Design review of a nanobody against a Xanthobacter RelE/ParE family toxin

The surface covered by this nanobody was mainly one face of a helix on a Xanthobacter toxin of the type II toxin-antitoxin RelE/ParE family. It ran from polar and charged residues to a hydrophobic patch, with the toxin's N-terminal segment alongside. All structures and outcomes described here were computed, and none was measured.

Target sequence: MSFRLRATARRNIETIDAYLRAESPAAAVRTASRFLSTFERLSLFPYSGEPSSRPGVRVTAVPGTRYIVTYRVLPTRDVEVIAVIHSAQNRKT

Starting nanobody, numbered sequentially rather than by an antibody scheme: QVQLQESGGGLVQAGGSLRLSCAASGSTFSLYLMGWYRQAPGKLRELVAAITTDGEPLYADSVKGRFTISRDNAKNTVYLQMNSLKAEDTAVYYCNAQRTLYGLSYDYWGQGTQVTVSS

In silico complex, binder last:
């Protein structure tokens, strides 16, 4: 089992990385490592995130950051990462 | 590319402890999701524990609280400390190294080490 990033998620990560590198290169590296660790966890435990209000879409926090990941489990049991967003941009409401 | 060598398997009594080691050679060890899988006769291979590139340990429910995974990137080694062993832990244990980047997947296996838990 593995993970892949939808184009939107890839763009989210790139934007976050650029923002953090301007503020603190160390924070950018740490955050990128936290994203990767989260995707690795999802690849091994696809159902470890919570169901969302959108059918088939799950969510999980990125530990040590204010970001959340939205994703789905494909029929192959691979994970597709849909978006990486700041928790303050909550879409639940 | 990456070669994995397990060690530390053997016969141990129920309730006992054993520590498995997996030495990696070749590519940079720190870039890999490292894991331990096991396979008992007549069963599918199953994940036991994994440790992410950022050092986050992950466990199958069946081993939580009994097994501890750790990694030493300086020594290119991953460890599995197995405590409170049970007969159902009897299996061949395999070290695994995985790396997934956009569109690329690397997956390497050791040859396995036998763990036998007797009463």
């Amino acid at each position: 089992m593995s993970f892949r990033l939808r184009a939107t998620a890839r763009r989210n990560i790139e934007t976050i990385d650029a923002y953090l590198r301007a503020e603190s290169p160390a924070a950018a590296v740490r955050t990128a490592s936290r994203f990767l660790s989260t995707f690795e966890r999802l690849s091994l435990f696809p159902y470890s995130g919570e169901p969302s209000s959108r059918p088939g879409v799950r969510v999980t926090a990125v530990p040590g950051t204010r970001y959340i990941v939205t994703y789905r489990v494909l029929p192959t049991r691979d994970v597709e990462v849909i978006a990486v967003i700041h928790s303050a941009q909550n879409r639940k409401t | 590319q990456v070669q994995l060598q397990e060690s530390g398997g053997g016969l141990v009594q129920a309730g006992g402890s054993l520590r498995l080691s997996c030495a990696a050679s070749g590519s940079t060890f720190s870039l890999y999701l490292m894991g331990w899988y096991r396979q008992a006769p007549g069963k599918l291979r199953e994940l036991v524990a994994a440790i992410t590139t950022d050092g986050e340990p992950l466990y199958a429910d069946s081993v939580k609280g009994r097994f501890t995974i750790s990694r030493d990137n300086a020594k290119n080694t991953v460890y599995l400390q197995m405590n409170s062993l049970k007969a159902e832990d009897t299996a061949v244990y395999y070290c695994n190294a995985q790396r997934t980047l956009y569109g690329l997947s690397y997956d390497y296996w050791g040859q396995g080490t036998q763990v036998t838990v007797s009463s």

At the start, the binder's CDR2 met target S33, R34, S37 and E40. Binder L33, L47 and L58 covered the patch around target L44 and F45, and T100 in CDR3 rested against target F3. Each variant was made from the best design so far, the incumbent, and compared with it. Mutations always refer to the binder.

The first variant combined T53S and L58I in CDR2. T53 had hydrogen-bonded to target E40 through backbone and side chain, while L58 lay against target R41 and F45. Computed binding went down sharply, and no reliable pose emerged. Both changes are conservative, but isoleucine branches closer to the backbone and may have fitted the patch less well.

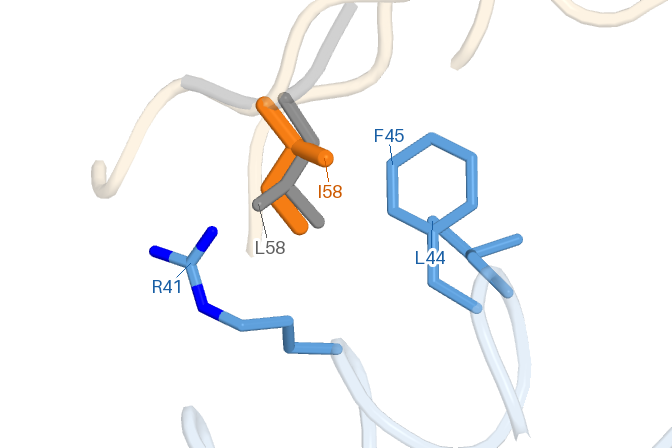
L58I beside target R41, L44 and F45, with the old side chain gray, the new one orange and target residues blue. The close-ups each come from a single predicted structure, whose polar contacts are dashed; the text goes by what most predictions agree on, which may be fewer bonds.

T52V and T53G changed neighboring threonines. T52 had hydrogen-bonded to target S37 and touched target E40, the partner of T53. The variant ranked far lower and could not be placed with confidence. Both hydroxyls were gone, which plausibly loosened the loop's hold on the helix.

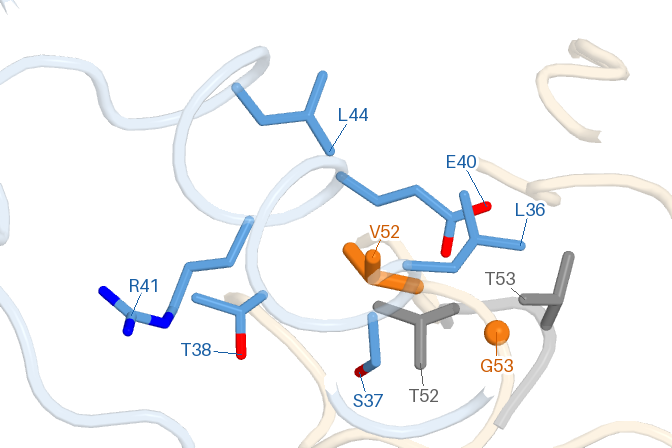
T52V and T53G laid onto the earlier design's pose, near target S37 and E40.

E56R reversed the charge of a CDR2 residue that had hydrogen-bonded to target S37, and came with L58I at the contact with target R41 and F45. This was a poorer predicted binder, with an uncertain pose. Arginine may have been unwelcome near target R34 and R41, though its effect could not be separated from that of isoleucine.

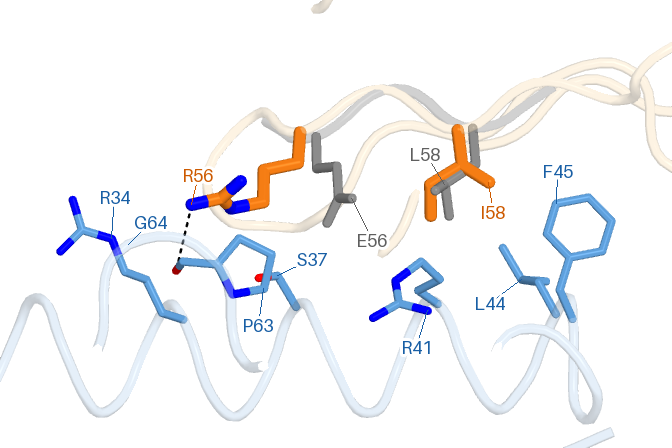
E56R and L58I with target R34, S37, R41 and F45.

T53Y and Y59W enlarged two CDR2 residues, the first bonded to target E40 and the second only grazing target F45. The predicted effect was strongly negative. No dependable contacts could be read, but tyrosine probably could not reproduce the short reach of the threonine hydroxyl.

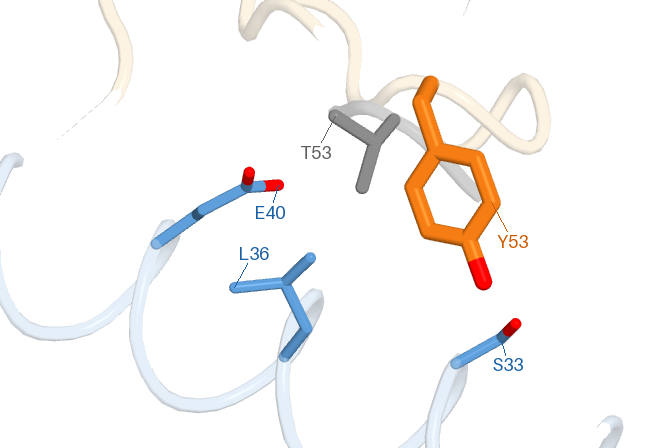
T53Y overlaid on the earlier pose, with target S33, L36 and E40.

In CDR3, Q98R was paired with L104I. Q98 had only brushed target M1, and L104 had no lasting contact with the toxin. Computed binding went up substantially, and both mutations were carried forward in a new incumbent. R98 formed a hydrogen bond to the backbone of target M1, while I104 still had no steady partner. Arginine's length and hydrogen-bond donors suit a backbone carbonyl at the edge of glutamine's reach. That made R98 the likelier contributor, although neither mutation was tested alone.

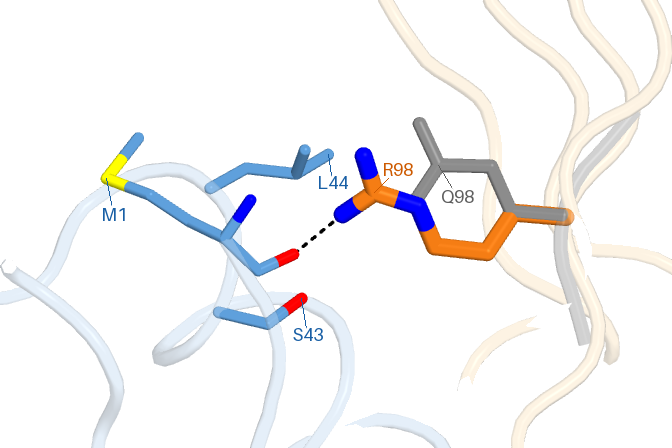
Q98R with target M1, S43 and L44.

L33Y altered the CDR1 leucine that sat against target E40 and L44, and Y59D replaced the tyrosine at the fringe of target F45. The pair ranked far below the new incumbent, without a settled pose. Tyrosine may have been too bulky for the leucine's space, and aspartate would have put a charge beside a hydrophobic patch.

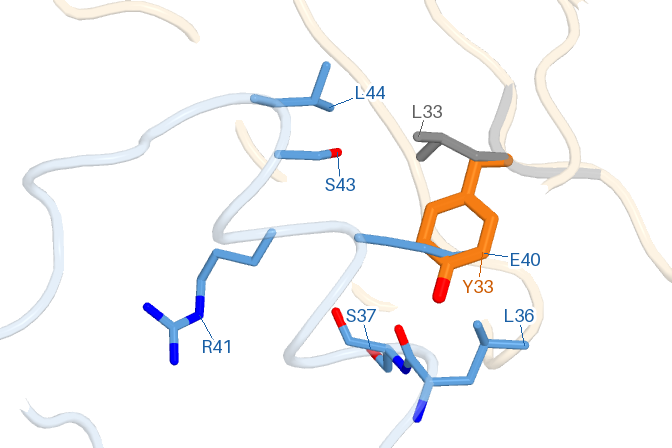
L33Y superimposed on the earlier pose, among target E40, R41, S43 and L44.

L33A and L58E changed the leucine touching target E40 and L44 and the one touching target R41 and F45. Together they were expected to reduce affinity greatly, and the binder had no convincing placement. Glutamate might in principle pair with target R41, but the loss of nonpolar cover probably outweighed any such attraction.

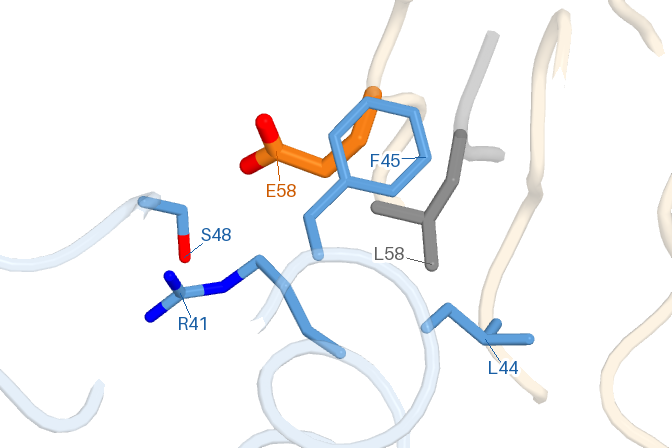
L58E near target R41, L44 and F45.

Next came T52I, at the hydrogen bond to target S37, and Y59K, at the faint contact with target F45. Computed binding fell steeply and the pose was unresolved. Isoleucine keeps threonine's branching but, like valine, lacks its hydroxyl, suggesting that shape alone was insufficient at position 52. The lysine may also have contributed.

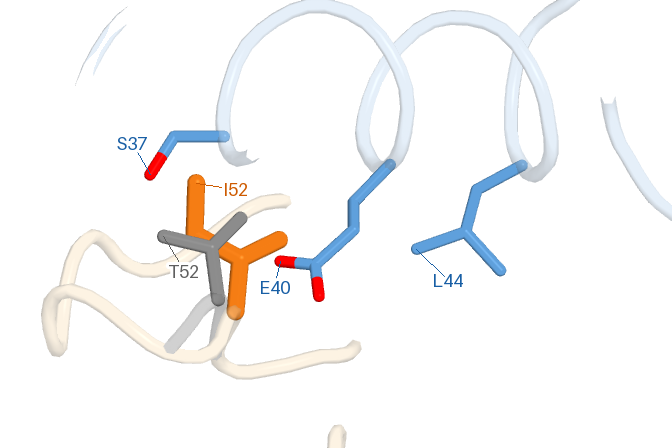
T52I with target S37, E40 and L44.

L33T shortened the side chain against target E40 and L44, while S105Y enlarged a CDR3 residue that had skimmed target S2. The result was a much poorer predicted binder with no trustworthy pose. A small polar threonine would be expected to shield target L44 less well, and the part played by the tyrosine remained unknown.

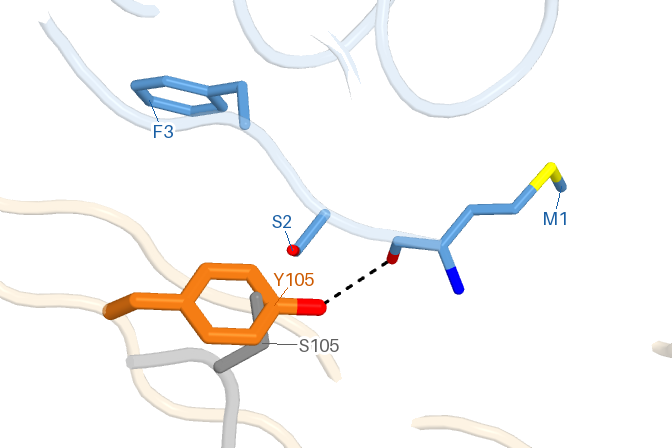
S105Y beside target M1, S2 and F3.

Another variant placed L33Y at the contact with target E40 and L44, together with G103N, where the CDR3 glycine had lightly touched target F3 and R4. It ranked far lower and lacked a clear binding mode. A second loss with L33Y cast suspicion on that mutation, although replacing glycine can also restrict a loop's shape.

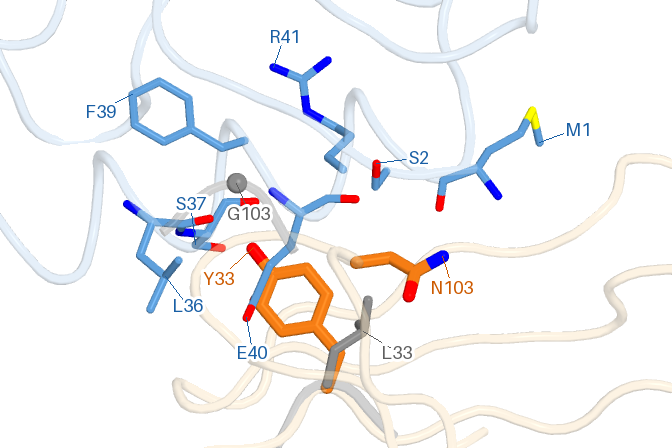
L33Y and G103N laid onto the earlier pose, with target M1, S2, S37 and E40.

A50I and D54T both lay in CDR2. A50 had scarcely reached target L44, whereas D54 had touched target S33 and formed a salt bridge with target R34. The predicted effect was large and negative. With no reliable pose, the contacts offered no explanation. Crowding by isoleucine and a poor fit of branched threonine were both possible.

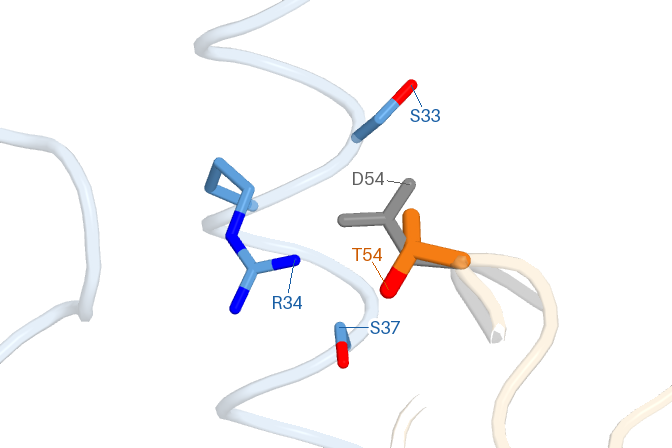
D54T overlaid on the earlier pose, beside target S33, R34 and S37.

D54Q replaced the same partner of target S33 and R34, accompanied by L58I against target R41 and F45. Computed binding dropped markedly, but this time the interface could be read. Q54 gave up the salt bridge, hydrogen-bonded to target S33 and lay against both that serine and target L36. I58 kept the leucine's partners, while binder L33 lost its contact with target E40. The longer glutamine or the reshaped residue 58 may have shifted the binder on the helix.

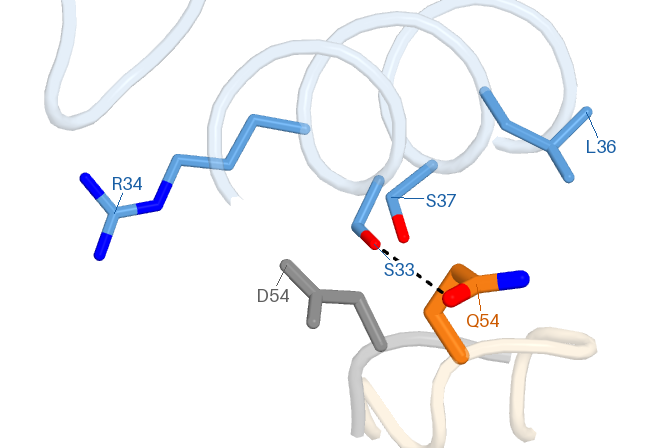
D54Q with target S33, R34, L36 and S37.

T52K and R98V changed the residues that hydrogen-bonded to target S37 and to the backbone of target M1, respectively. This was a far poorer predicted binder, and its placement was uncertain. Valine's side chain cannot donate a hydrogen bond, and lysine was probably too long to stand in for threonine against the helix.

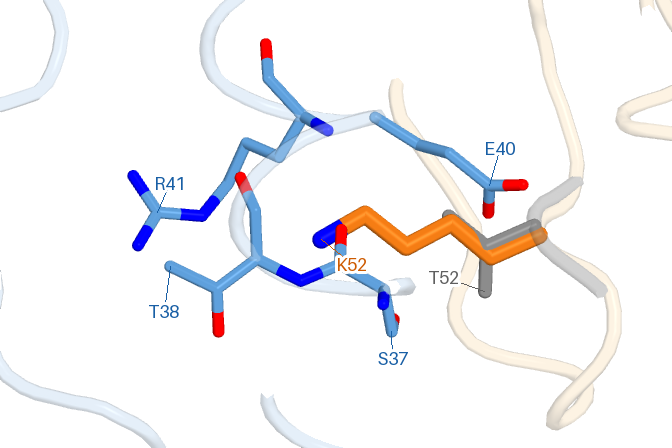
T52K superimposed on the earlier pose, near target S37, E40 and R41.

L33A was then combined with L58I, altering the contacts with target E40 and L44 and with target R41 and F45. The variant ranked much lower, with no well-defined pose. Alanine likely left a gap over target L44. Every variant containing L58I had lost ground, though always alongside another mutation.

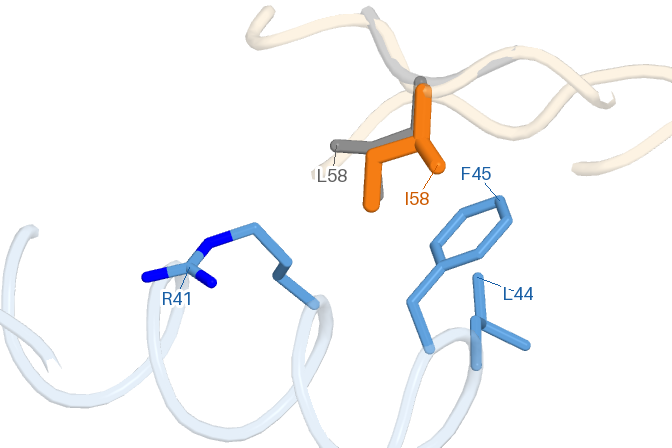
L58I laid onto the earlier pose, with target R41, L44 and F45.

T53S and D54N made small changes side by side. In the incumbent, T53 hydrogen-bonded to target E40 and leaned on target L36 and E40, while D54 touched target S33 and paired with target R34. The variant was a better predicted binder and became the incumbent, with both mutations retained. S53 kept the backbone and side-chain hydrogen bonds to target E40 without threonine's packing. N54 lost the salt bridge but hydrogen-bonded to target S33 and sat against target S33 and S37.

An amide of aspartate's length may have suited these serines, though the gain could not be assigned to either mutation. Evidently neither the threonine methyl nor the salt bridge was essential in this setting, which made L58I the likelier cause of the first variant's decline.

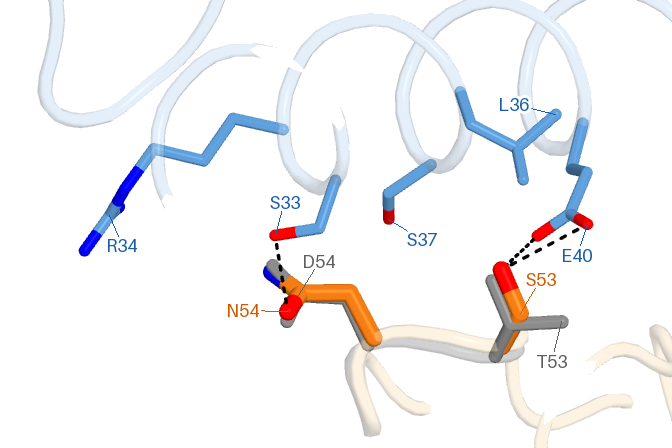
T53S and D54N with target S33, R34, L36, S37 and E40.

L33A, at the contact with target E40 and L44, was paired with S105V, where serine had made only glancing contact with target M1 and S2. Against the updated incumbent, computed binding went far down and no credible pose remained. Alanine had now fared badly with three different partners, pointing to a need for leucine's nonpolar bulk.

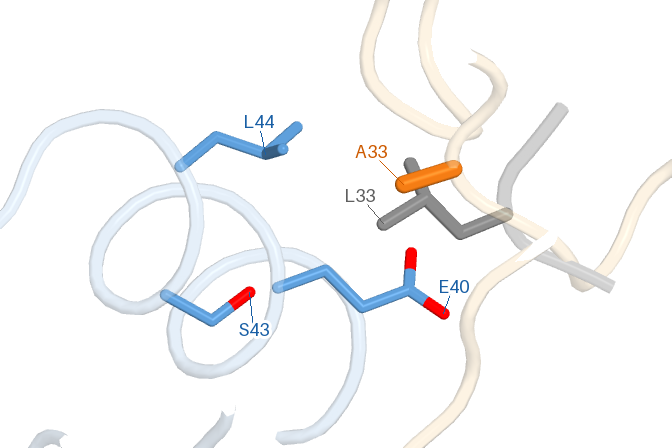
L33A beside target E40, S43 and L44.

L33F put an aromatic ring where leucine had met target E40 and L44, and L58K put a charge where leucine had met target R41 and F45. These mutations were expected to reduce affinity severely, and the geometry was left in doubt. The rigid ring may have fitted poorly, while lysine could have been repelled by target R41.

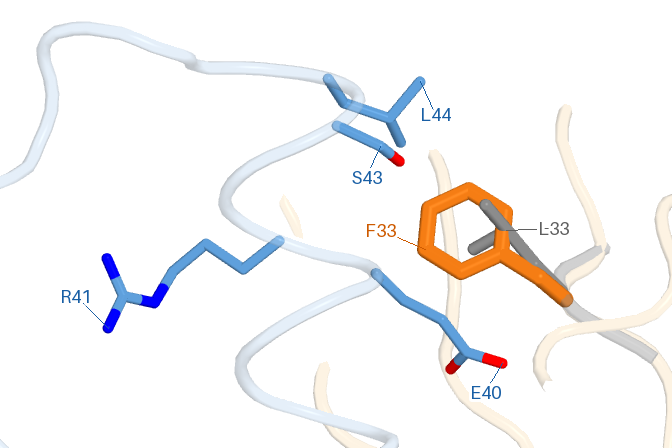
L33F overlaid on the earlier pose, among target E40, R41, S43 and L44.

S53K and Y59K introduced lysines at the residue bonded to target E40 and the one bordering target F45. The predicted effect was strongly negative, with no dependable pose. Although lysine complements glutamate in charge, it probably could not replace a small hydroxyl held at close range.

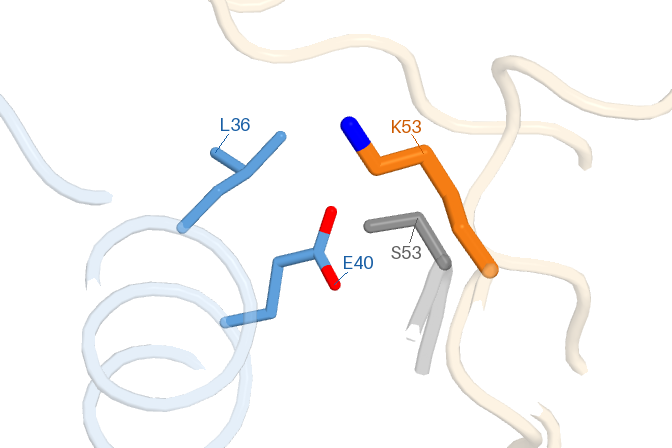
S53K near target L36 and E40.

L58W enlarged the side chain against target R41 and F45, and T100V changed the CDR3 residue resting on target F3. The variant ranked far lower and could not be positioned reliably. Valine is close to threonine in size, so crowding by tryptophan seemed the simpler explanation, but a role for the lost hydroxyl could not be excluded.

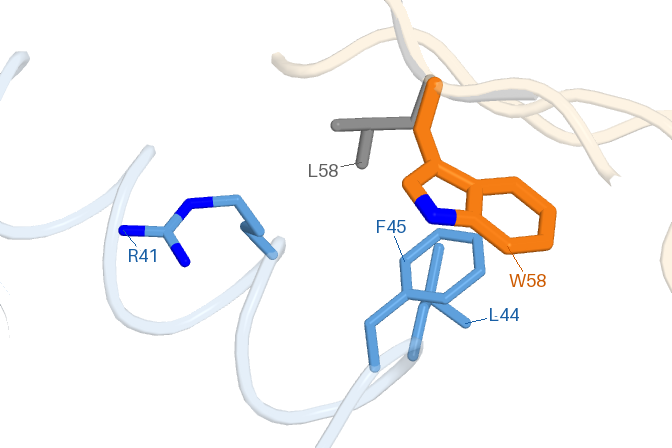
L58W superimposed on the earlier pose, with target R41, L44 and F45.

The best design overall carried T53S, D54N, Q98R and L104I. It ranked far higher than the starting nanobody, and its interface was predicted with moderate confidence.

Final sequence: QVQLQESGGGLVQAGGSLRLSCAASGSTFSLYLMGWYRQAPGKLRELVAAITSNGEPLYADSVKGRFTISRDNAKNTVYLQMNSLKAEDTAVYYCNARRTLYGISYDYWGQGTQVTVSS

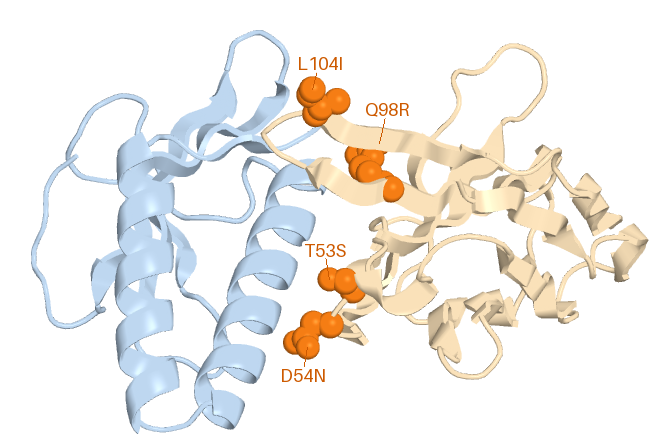
The whole final complex, with the target pale blue, the binder pale orange and the side chains changed by T53S, D54N, Q98R and L104I as orange spheres.

Along the polar part of the target helix, the predictions favored compact hydrogen-bonding side chains: binder T52 for target S37, S53 for target E40 and N54 for target S33, with binder E56 also bonding to target S37. Over target L44 and F45 they favored keeping binder L33 and L58, supported by framework L47, which was never varied. At the toxin's N-terminus, the preferred design used a long donor, binder R98, to reach the backbone of target M1, and kept T100 against target F3.

Because mutations came in pairs, each positional preference remained an inference. Within that limit, the predictions argued against shrinking binder L33 or making it aromatic, against isoleucine, charge or extra bulk at 58, and against removing the hydroxyls at 52 and 53. Changes at binder 50, 56, 59, 100, 103 and 105 appeared only in lower-ranking variants. The favored arrangement was leucines over the hydrophobic patch, short polar residues against the helix and an arginine reaching the N-terminus.